The surface this nanobody covers is a patchwork of helix, strand and loop, with aromatic and aliphatic side chains lying among charged ones. It belongs to a SnoaL-like domain-containing protein from Alphaproteobacteria. Every structure and binding effect here is inferred by computation, not observed.

Here is the target: MREEAVMLSKDELIDLVEKRYFNVMDEGRLDETLECLAADCVWNIYPAGIVLKGRDDDIRAAFEDAMARYPKMWHGNFEWTVDEAAQRVAAVFDVRLTDTNGNETELSNAKLFRIEDGKFKRLDLYFSSSDSVVNAPD

And here is the starting nanobody: EVQLVESGGGLVQTGGSLRLSCTASGSILLFDLMGWYRQVPGTQYELVAGIDARRDTEYEDSVKGRFTISRDNAKNTLYLQMNSLKPEDTGMYYCAGRDVFTKPYSWGQGTQVTVSS

Backbone model:
């Protein structure tokens, strides 16, 4: 007999992404943030093409680095698109990052979440701006 | 701020080889662009070799075919293999990485490469 996959409702999917993931991340709670991820989760970051493989490998290292570089983070003003049958969430949202010197940067991002058995299996992050050609700093 | 530390510079004769290493104090996974820059006395900094997160590379014309940039994300290290060195390659070599989120550059303190005739 085949086991049925865990399926989250629309409201449960939004709660997972907003409250259990982004809000927990903004509080600096690394381990709890990672609990949302499947062990074999893949996180893609565009347009750069960064590929982070594994909750406890690349992704943990990246979160540790990001939290060290940006001790204050805020994610908010979410606009949700949910496909409950496919267990997919798309979010458009604002980000405020404060670096160790107190400099704030504001971003407008989109992130796509593919959920399997109540865990993130794939994350696709898109920034609102594109790279410009930039020479080395003087 | 992530600290970058270069090593592997030194004095070498024309035709020789050196391998520069740049080790980060933290993960380099979030650098969307890394590169080696050099400063020849009395000039501006110039990009010697660059590598992005997709491992696409770019080289300054005078070093193409002689230098190879590579990126080891597991060791948080950027390399520059320099072969067939010429006196014109003499300079201070700097490692740099660009943060994917807000695009500031982190710079190393540099390592001296001196190529004697």
């Amino acid at each position: 007999m085949r086991e049925e996959a865990v399926m989250l409702s629309k409201d449960e999917l939004i709660d997972l992404v907003e409250k259990r993931y982004f809000n927990v991340m903004d509080e600096g709670r690394l381990d709890e943030t990672l609990e949302c991820l499947a062990a074999d989760c893949v996180w893609n970051i565009y347009p750069a093409g960064i590929v982070l493989k594994g909750r406890d490998d690349d992704i943990r290292a990246a979160f540790e680095d990001a939290m060290a570089r940006y001790p204050k983070m805020w994610h908010g003003n979410f606009e949700w698109t949910v496909d409950e049958a496919a267990q997919r969430v798309a979010a458009v949202f604002d980000v405020r990052l404060t670096d160790t010197n107190g400099n704030e940067t504001e971003l407008s991002n989109a992130k796509l979440f593919r959920i399997e058995d109540g865990k993130f299996k794939r994350l696709d992050l898109y920034f609102s701006s594109s790279d410009s050609v930039v020479n080395a700093p003087d | 701020e992530v600290q970058l530390v270069e090593s592997g510079g030194g004095l070498v004769q024309t035709g020789g080889s050196l391998r520069l290493s740049c080790t980060a104090s933290g993960s380099i996974l979030l650098f969307d662009l890394m590169g080696w820059y050099r400063q020849v006395p009395g000039t501006q900094y110039e990009l010697v070799a660059g590598i992005d997160a997709r491992r696409d590379t770019e080289y300054e014309d005078s070093v193409k075919g002689r230098f190879t940039i590579s990126r080891d994300n597991a060791k948080n290290t950027l390399y520059l293999q320099m072969n067939s060195l010429k006196p014109e390659d003499t300079g201070m070599y700097y490692c740099a990485g660009r943060d994917v989120f807000t695009k500031p550059y982190s710079w190393g303190q540099g390592t001296q490469v001196t190529v004697s005739s």

We number residues sequentially along each chain, without an antibody numbering scheme. Substitutions are always in the binder, and each mutant is compared with the parent sequence, the best design up to that point.

## Mutant 1: Val100Tyr

We begin in CDR3 with Val100Tyr, which the model finds much less likely to bind. The valine rests against target Ile50, whereas the tyrosine mutant has no reliable placement on the target. A large aromatic ring probably needs more room than this spot offers.

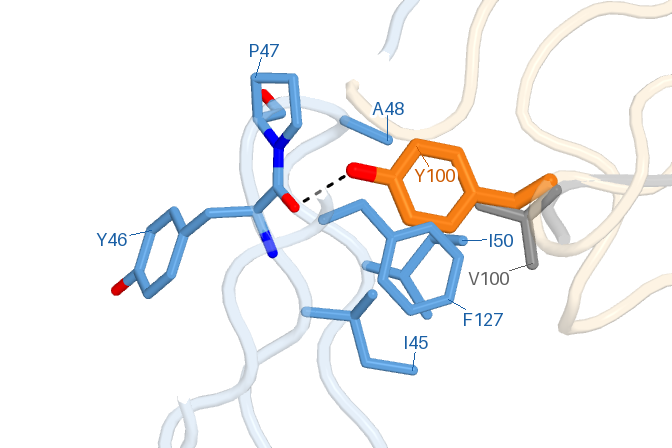
Val100Tyr beside target Ile50 and Phe127, with the old side chain in gray, the new one in orange and target residues in blue. Only one of the repeated predictions is pictured each time, with dashes for its possible hydrogen bonds; the description keeps to bonds found in a majority of the models.

## Mutant 2: Leu29Trp and Phe101Met

Pairing Leu29Trp in CDR1 with Phe101Met in CDR3 makes binding far less likely, by the model. Leu29 lies against target Leu52 and Asp58, and Phe101 against target Tyr70, Leu97 and Phe127. The mutant finds no convincing position, and we cannot tell whether added bulk or the lost ring is responsible.

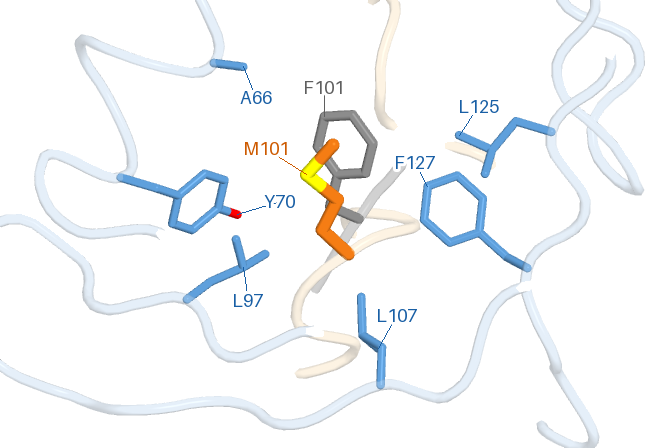
Phe101Met among target Tyr70, Leu97 and Phe127.

## Mutant 3: Asp32Glu and Arg98Lys

Asp32Glu in CDR1 and Arg98Lys in CDR3 together are less likely to bind in the model. Both preserve charge but alter reach. Glu32 no longer has the aspartate's unfavorable closeness to target Asp131, but Lys98 only grazes that residue, where arginine forms a salt bridge. Binder Leu30, Phe31 and Val100 also lose contacts, so the cost may be spread around.

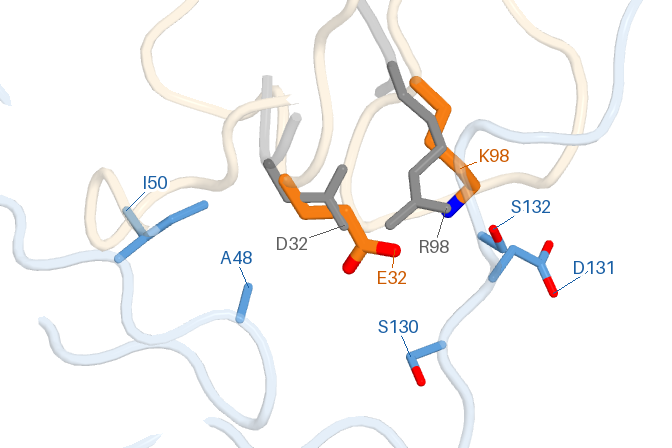
Asp32Glu and Arg98Lys near target Ala48, Ser130 and Asp131.

## Mutant 4: Leu30Arg and Phe101Ile

With Leu30Arg and Phe101Ile, the modelled likelihood of binding falls sharply. In the parent sequence, Leu30 lies along a target helix at Ala62, Asp65 and Ala66. Arginine might seem a partner for that aspartate, but no dependable complex emerges. Charging this hydrophobic contact or removing the ring at binder position 101 could each explain it.

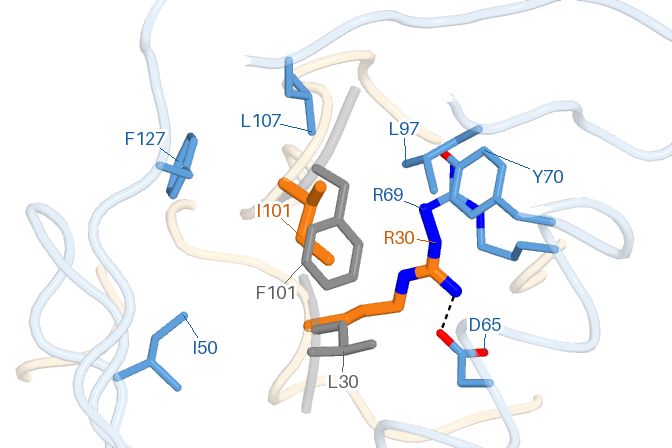
Leu30Arg and Phe101Ile with target Asp65, Tyr70 and Phe127.

## Mutant 5: Leu29Gln

Leu29Gln, on its own, is much less likely to bind, by the model. Glutamine still touches target Leu52 and even hydrogen-bonds to the backbone of target Asp58. But binder Leu30 and Phe31 lose helix contacts, and binder Arg54 loses its hydrogen bond to the backbone of target Ala48. The leucine's nonpolar shape seems to seat the loop better than a new polar bond does.

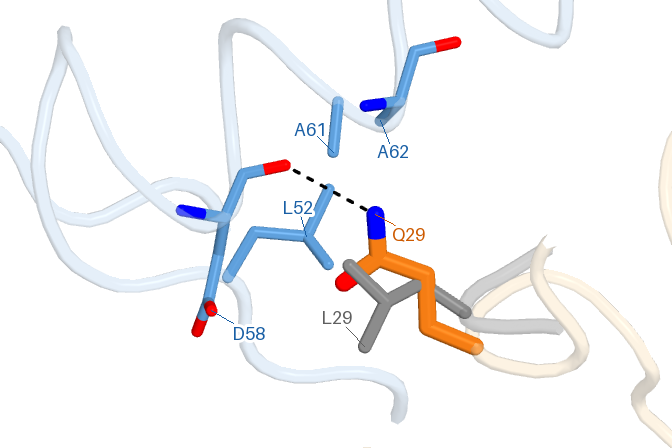
Leu29Gln beside target Leu52 and Asp58.

## Mutant 6: Ser27Gly and Phe101Trp

Ser27Gly in CDR1 with Phe101Trp leaves the modelled chance of binding about the same. The serine has little contact to lose. Tryptophan keeps target Tyr70 and Phe127, gives up Leu97, reaches Trp43, Ile45, Ala62 and Ala66, and hydrogen-bonds to Asp65. The site evidently accommodates a larger ring, though these contacts bring no net gain, and the parent sequence stays.

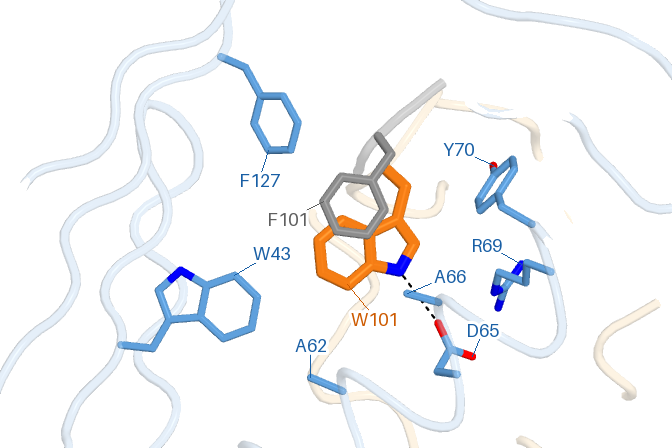
Phe101Trp among target Trp43, Asp65, Tyr70 and Phe127.

## Mutant 7: Leu30Val and Phe101Glu

The model rates Leu30Val with Phe101Glu far less likely to bind, and cannot settle on a complex. Valine shortens the side chain facing the target helix, while glutamate puts a charge where a ring sits among hydrophobic residues. Burying that charge is plausibly costly, but neither change is tested alone.

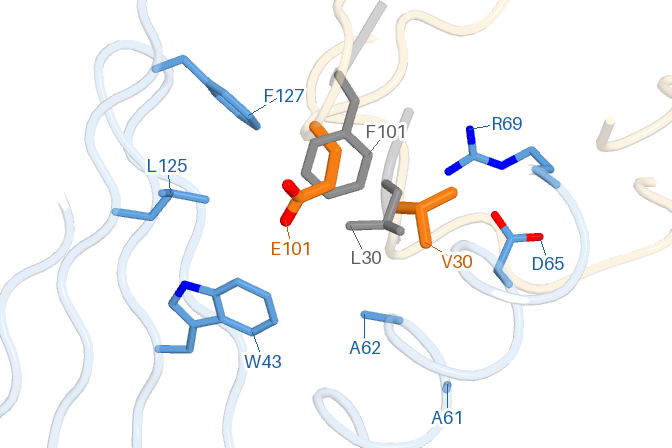
Leu30Val and Phe101Glu with target Trp43, Ala62 and Phe127.

## Mutant 8: Asp99Tyr and Ser106Asp

Asp99Tyr and Ser106Asp, both in CDR3, make a design that is more likely to bind, by the model. Binder Asp99 has a salt bridge to target Arg69 and a hydrogen bond to target Tyr70. Tyrosine gives these up and lies against both residues, while Asp106 takes over the salt bridge from a position that had no stable contact. Binder Phe101 also reaches target Ile45 and Leu125. The pair appears to divide the work, a ring for packing and an acid for charge, and both enter the parent sequence.

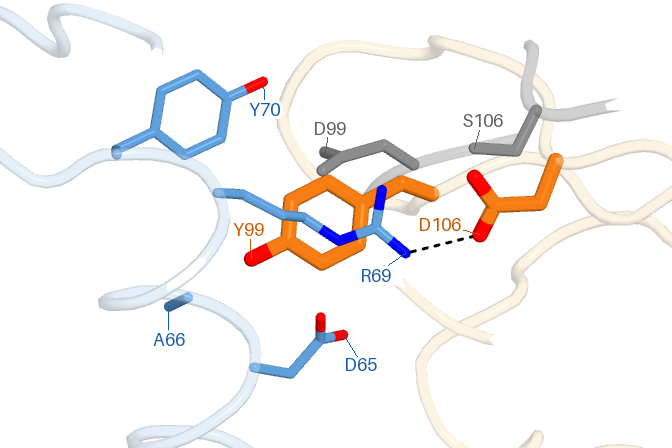
Asp99Tyr and Ser106Asp beside target Arg69 and Tyr70.

## Mutant 9: Asp32Phe and Arg98Lys

Combine Asp32Phe with Arg98Lys, and the model judges binding much less likely. Locally it looks attractive: two marginal contacts give way to Phe32 against target Ala48 and Ile50, and a salt bridge from Lys98 to target Asp131. But the nanobody shifts. Its Phe101 loses target Ile45 and Phe127, and its Thr102 loses a hydrogen bond to target Tyr70. Those losses probably outweigh the gains.

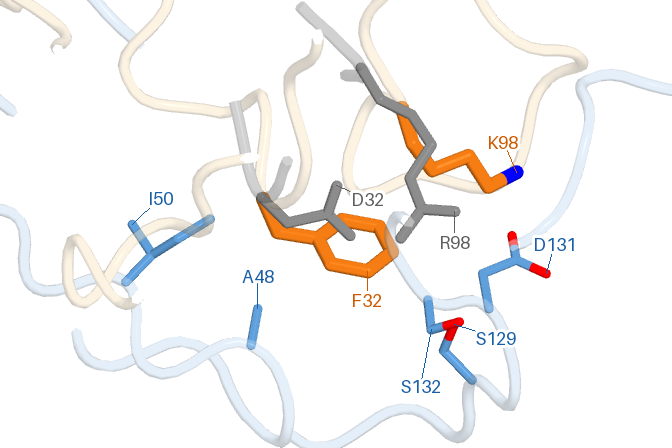
Asp32Phe and Arg98Lys near target Ala48, Ile50 and Asp131.

## Mutant 10: Glu58Asp

Glu58Asp in CDR2 is about as likely to bind as the parent sequence, by the model. Neither acid makes lasting contact with the target, so shortening it plausibly matters little. We keep the glutamate.

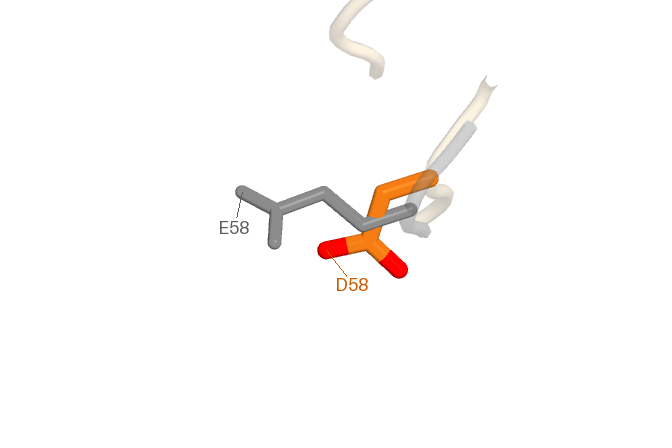
Glu58Asp, with no target residue close enough to be drawn.

## Mutant 11: Lys103Leu

For Lys103Leu in CDR3, the modelled chance of binding drops steeply. The lysine only brushes target Phe127, Ser129 and Asp131, and leucine settles against Ser129, while binder Phe101 loses target Ile45. These contacts hardly explain so large an effect. The positive charge may matter near Asp131 even without a stable salt bridge.

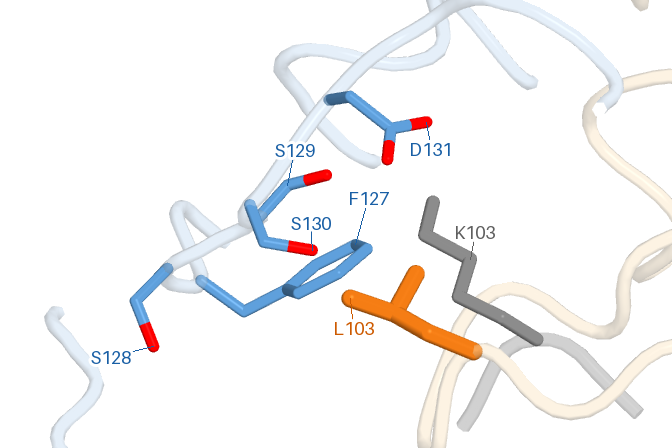
Lys103Leu near target Phe127, Ser129 and Asp131.

## Mutant 12: Thr102Ala and Asp106Asn

The model sees little change in the likelihood of binding with Thr102Ala and Asp106Asn. Alanine loses the hydrogen bond to target Tyr70 but still touches it and target Thr105. Asparagine replaces the salt bridge to target Arg69 with a hydrogen bond. Binder Tyr99 gains hydrogen bonds to target Asp65 and the Ala66 backbone, which may compensate. Neither substitution is kept.

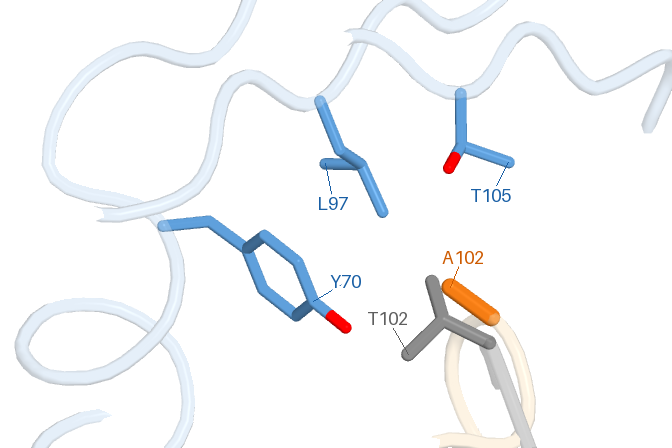
Thr102Ala beside target Tyr70, Leu97 and Thr105.

## Mutant 13: Pro104Asp

Binding becomes more likely, by the model, with Pro104Asp in CDR3. Proline scarcely reaches target Tyr70, whereas aspartate hydrogen-bonds to it, at the price of approaching the target's own Asp99. The new bond may outweigh that repulsion, and removing proline may also let the loop relax. Asp104 joins the parent sequence.

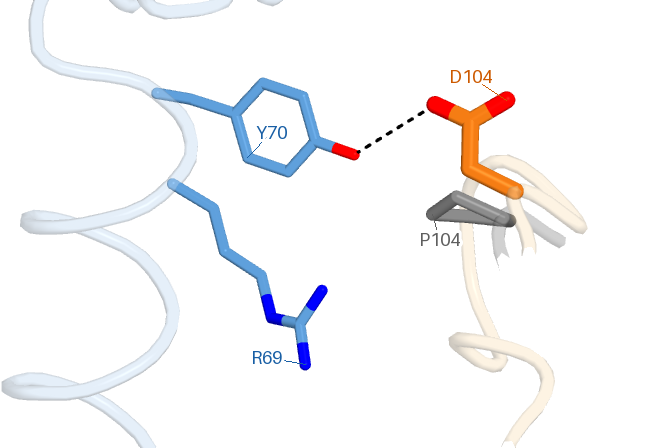
Pro104Asp beside target Arg69 and Tyr70.

## Mutant 14: Ser27Thr and Leu30Ile

Ser27Thr and Leu30Ile give a mutant that the model considers more likely to bind. Threonine turns a glancing contact with target Ala61 into a firm one. Isoleucine keeps target Ala62 and trades Ile50 for Asp65. Elsewhere, binder Phe101 reaches target Trp43 and binder Tyr105 meets target Val134. The two beta-branched side chains may fit the helix more snugly, and both are carried forward.

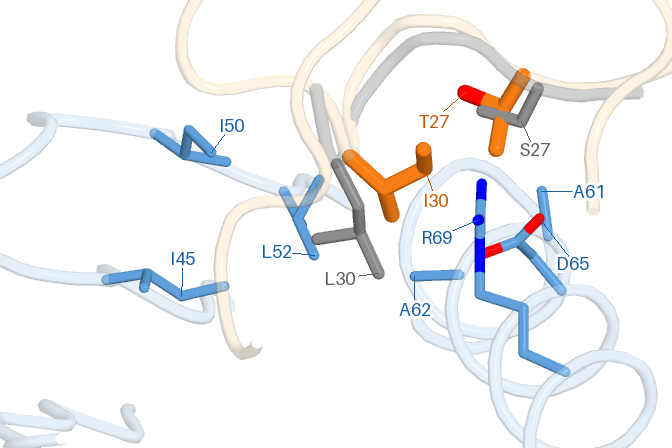
Leu30Ile and Ser27Thr along target Ala61, Ala62 and Asp65.

## Mutant 15: Ala53Val and Phe101Pro

Ala53Val in CDR2 plus Phe101Pro is far less likely to bind in the model. Valine makes fuller contact than alanine, against target Gly49 and Ile50. Proline, however, keeps only target Phe127, losing Trp43, Ile45 and Leu125, and binder Arg54 loses its bond to the backbone of target Pro47. Vacating the hydrophobic site is the likelier cause, though valine may contribute.

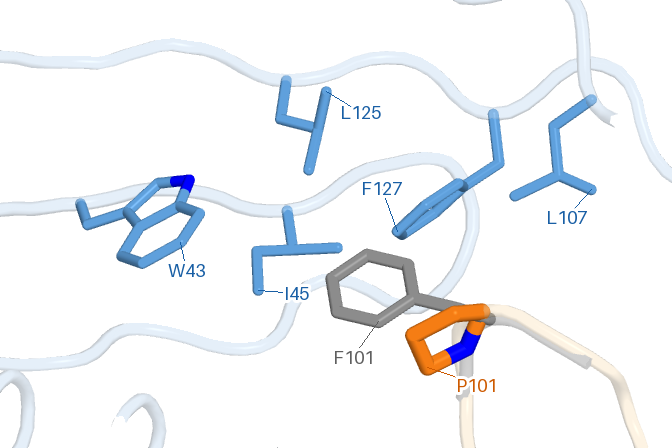
Phe101Pro among target Trp43, Ile45, Leu125 and Phe127.

## Mutant 16: Val100Ile and Tyr105Gln

Two CDR3 substitutions, Val100Ile and Tyr105Gln, lower the modelled likelihood of binding. Isoleucine touches the same target residues as valine, Ile50 and Phe127. Glutamine gives up the tyrosine's contact with target Val134 and only skims Asn135. That points toward the lost ring, without clearing the isoleucine.

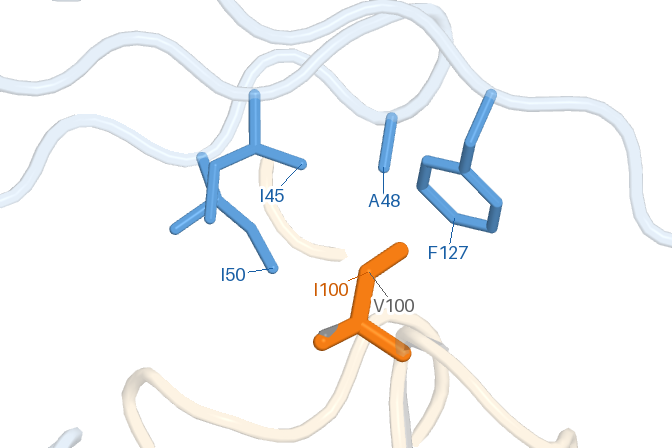
Val100Ile beside target Ile50 and Phe127.

## Mutant 17: Ile30Leu and Asp106Ser

Ile30Leu and Asp106Ser restore two starting residues, and by the model the result is less likely to bind. Leucine keeps target Ala62 but loses Asp65, and serine cannot maintain the salt bridge to target Arg69. Binder Phe101 also loses target Trp43, and binder Trp107 loses target Pro137. At least one of the two replaced residues seems to be earning its place.

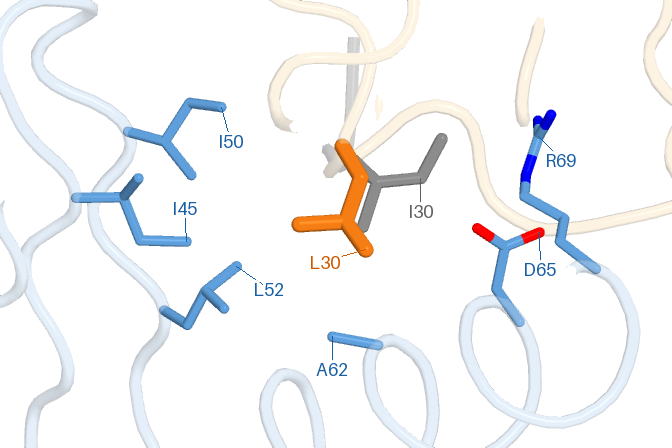
Ile30Leu near target Ala62 and Asp65.

## Mutant 18: Tyr99Phe and Lys103Glu

With Tyr99Phe and Lys103Glu, binding is less likely, by the model. Phenylalanine keeps target Arg69 and Tyr70 and adds Ala66. Glutamate hydrogen-bonds to target Ser130, but reverses the charge near target Asp131. Binder Phe101 loses target Phe127, and binder Tyr105 loses target Val134. As with leucine at position 103, removing the lysine may be the cost, though the missing tyrosine hydroxyl could also matter.

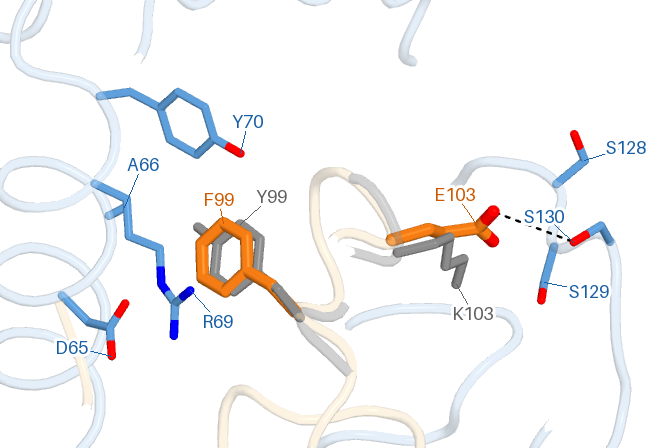
Tyr99Phe and Lys103Glu with target Arg69, Tyr70 and Ser130.

## What this target wants

The best design overall is mutant 14, carrying Ser27Thr, Leu30Ile, Asp99Tyr, Pro104Asp and Ser106Asp. The model finds it much more likely to bind than the starting nanobody, and is confident of its interface.

Its sequence is: EVQLVESGGGLVQTGGSLRLSCTASGTILIFDLMGWYRQVPGTQYELVAGIDARRDTEYEDSVKGRFTISRDNAKNTLYLQMNSLKPEDTGMYYCAGRYVFTKDYDWGQGTQVTVSS

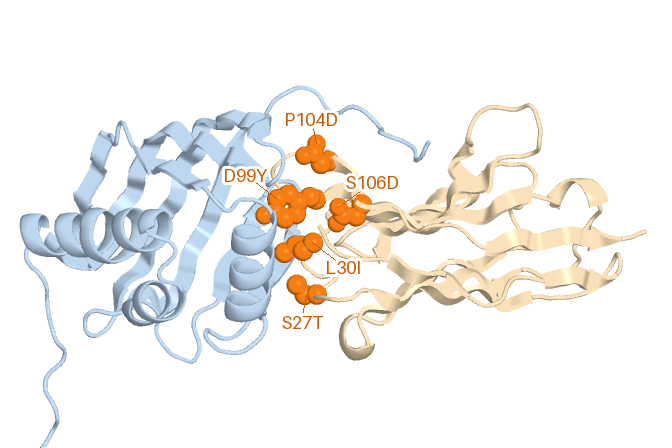
The whole final complex, with the target in pale blue, the binder in pale orange and side chains that differ from the start as orange spheres.

The predictions favor an aromatic ring at binder position 101, against target Trp43, Ile45, Leu125 and Phe127. Phenylalanine serves and tryptophan appears tolerated, while every nonaromatic replacement fares badly, though always alongside another substitution. Beside it, binder position 100 suits a compact aliphatic residue against target Ile50.

Along the target helix, the model favors leucine at binder position 29, with threonine at 27 and isoleucine at 30. Around target Arg69 and Tyr70, it favors tyrosine at binder position 99 and aspartate at 106, where asparagine may also do. Aspartate at 104 helps, although its hydrogen bond is not a steady feature of the final complex.

At the edges, the favored design keeps binder Arg54 bonded to the backbone of target Pro47 and Ala48, and binder Tyr105 and Trp107 against the target's tail, with framework Tyr45 and Tyr94. It also keeps binder Lys103, despite its light contact.

The predictions argue against a bulky ring at binder position 100, a polar side chain at 29, and losing the positive charge at 103. Above all, they disfavor new peripheral contacts that come at the expense of the aromatic anchor at position 101.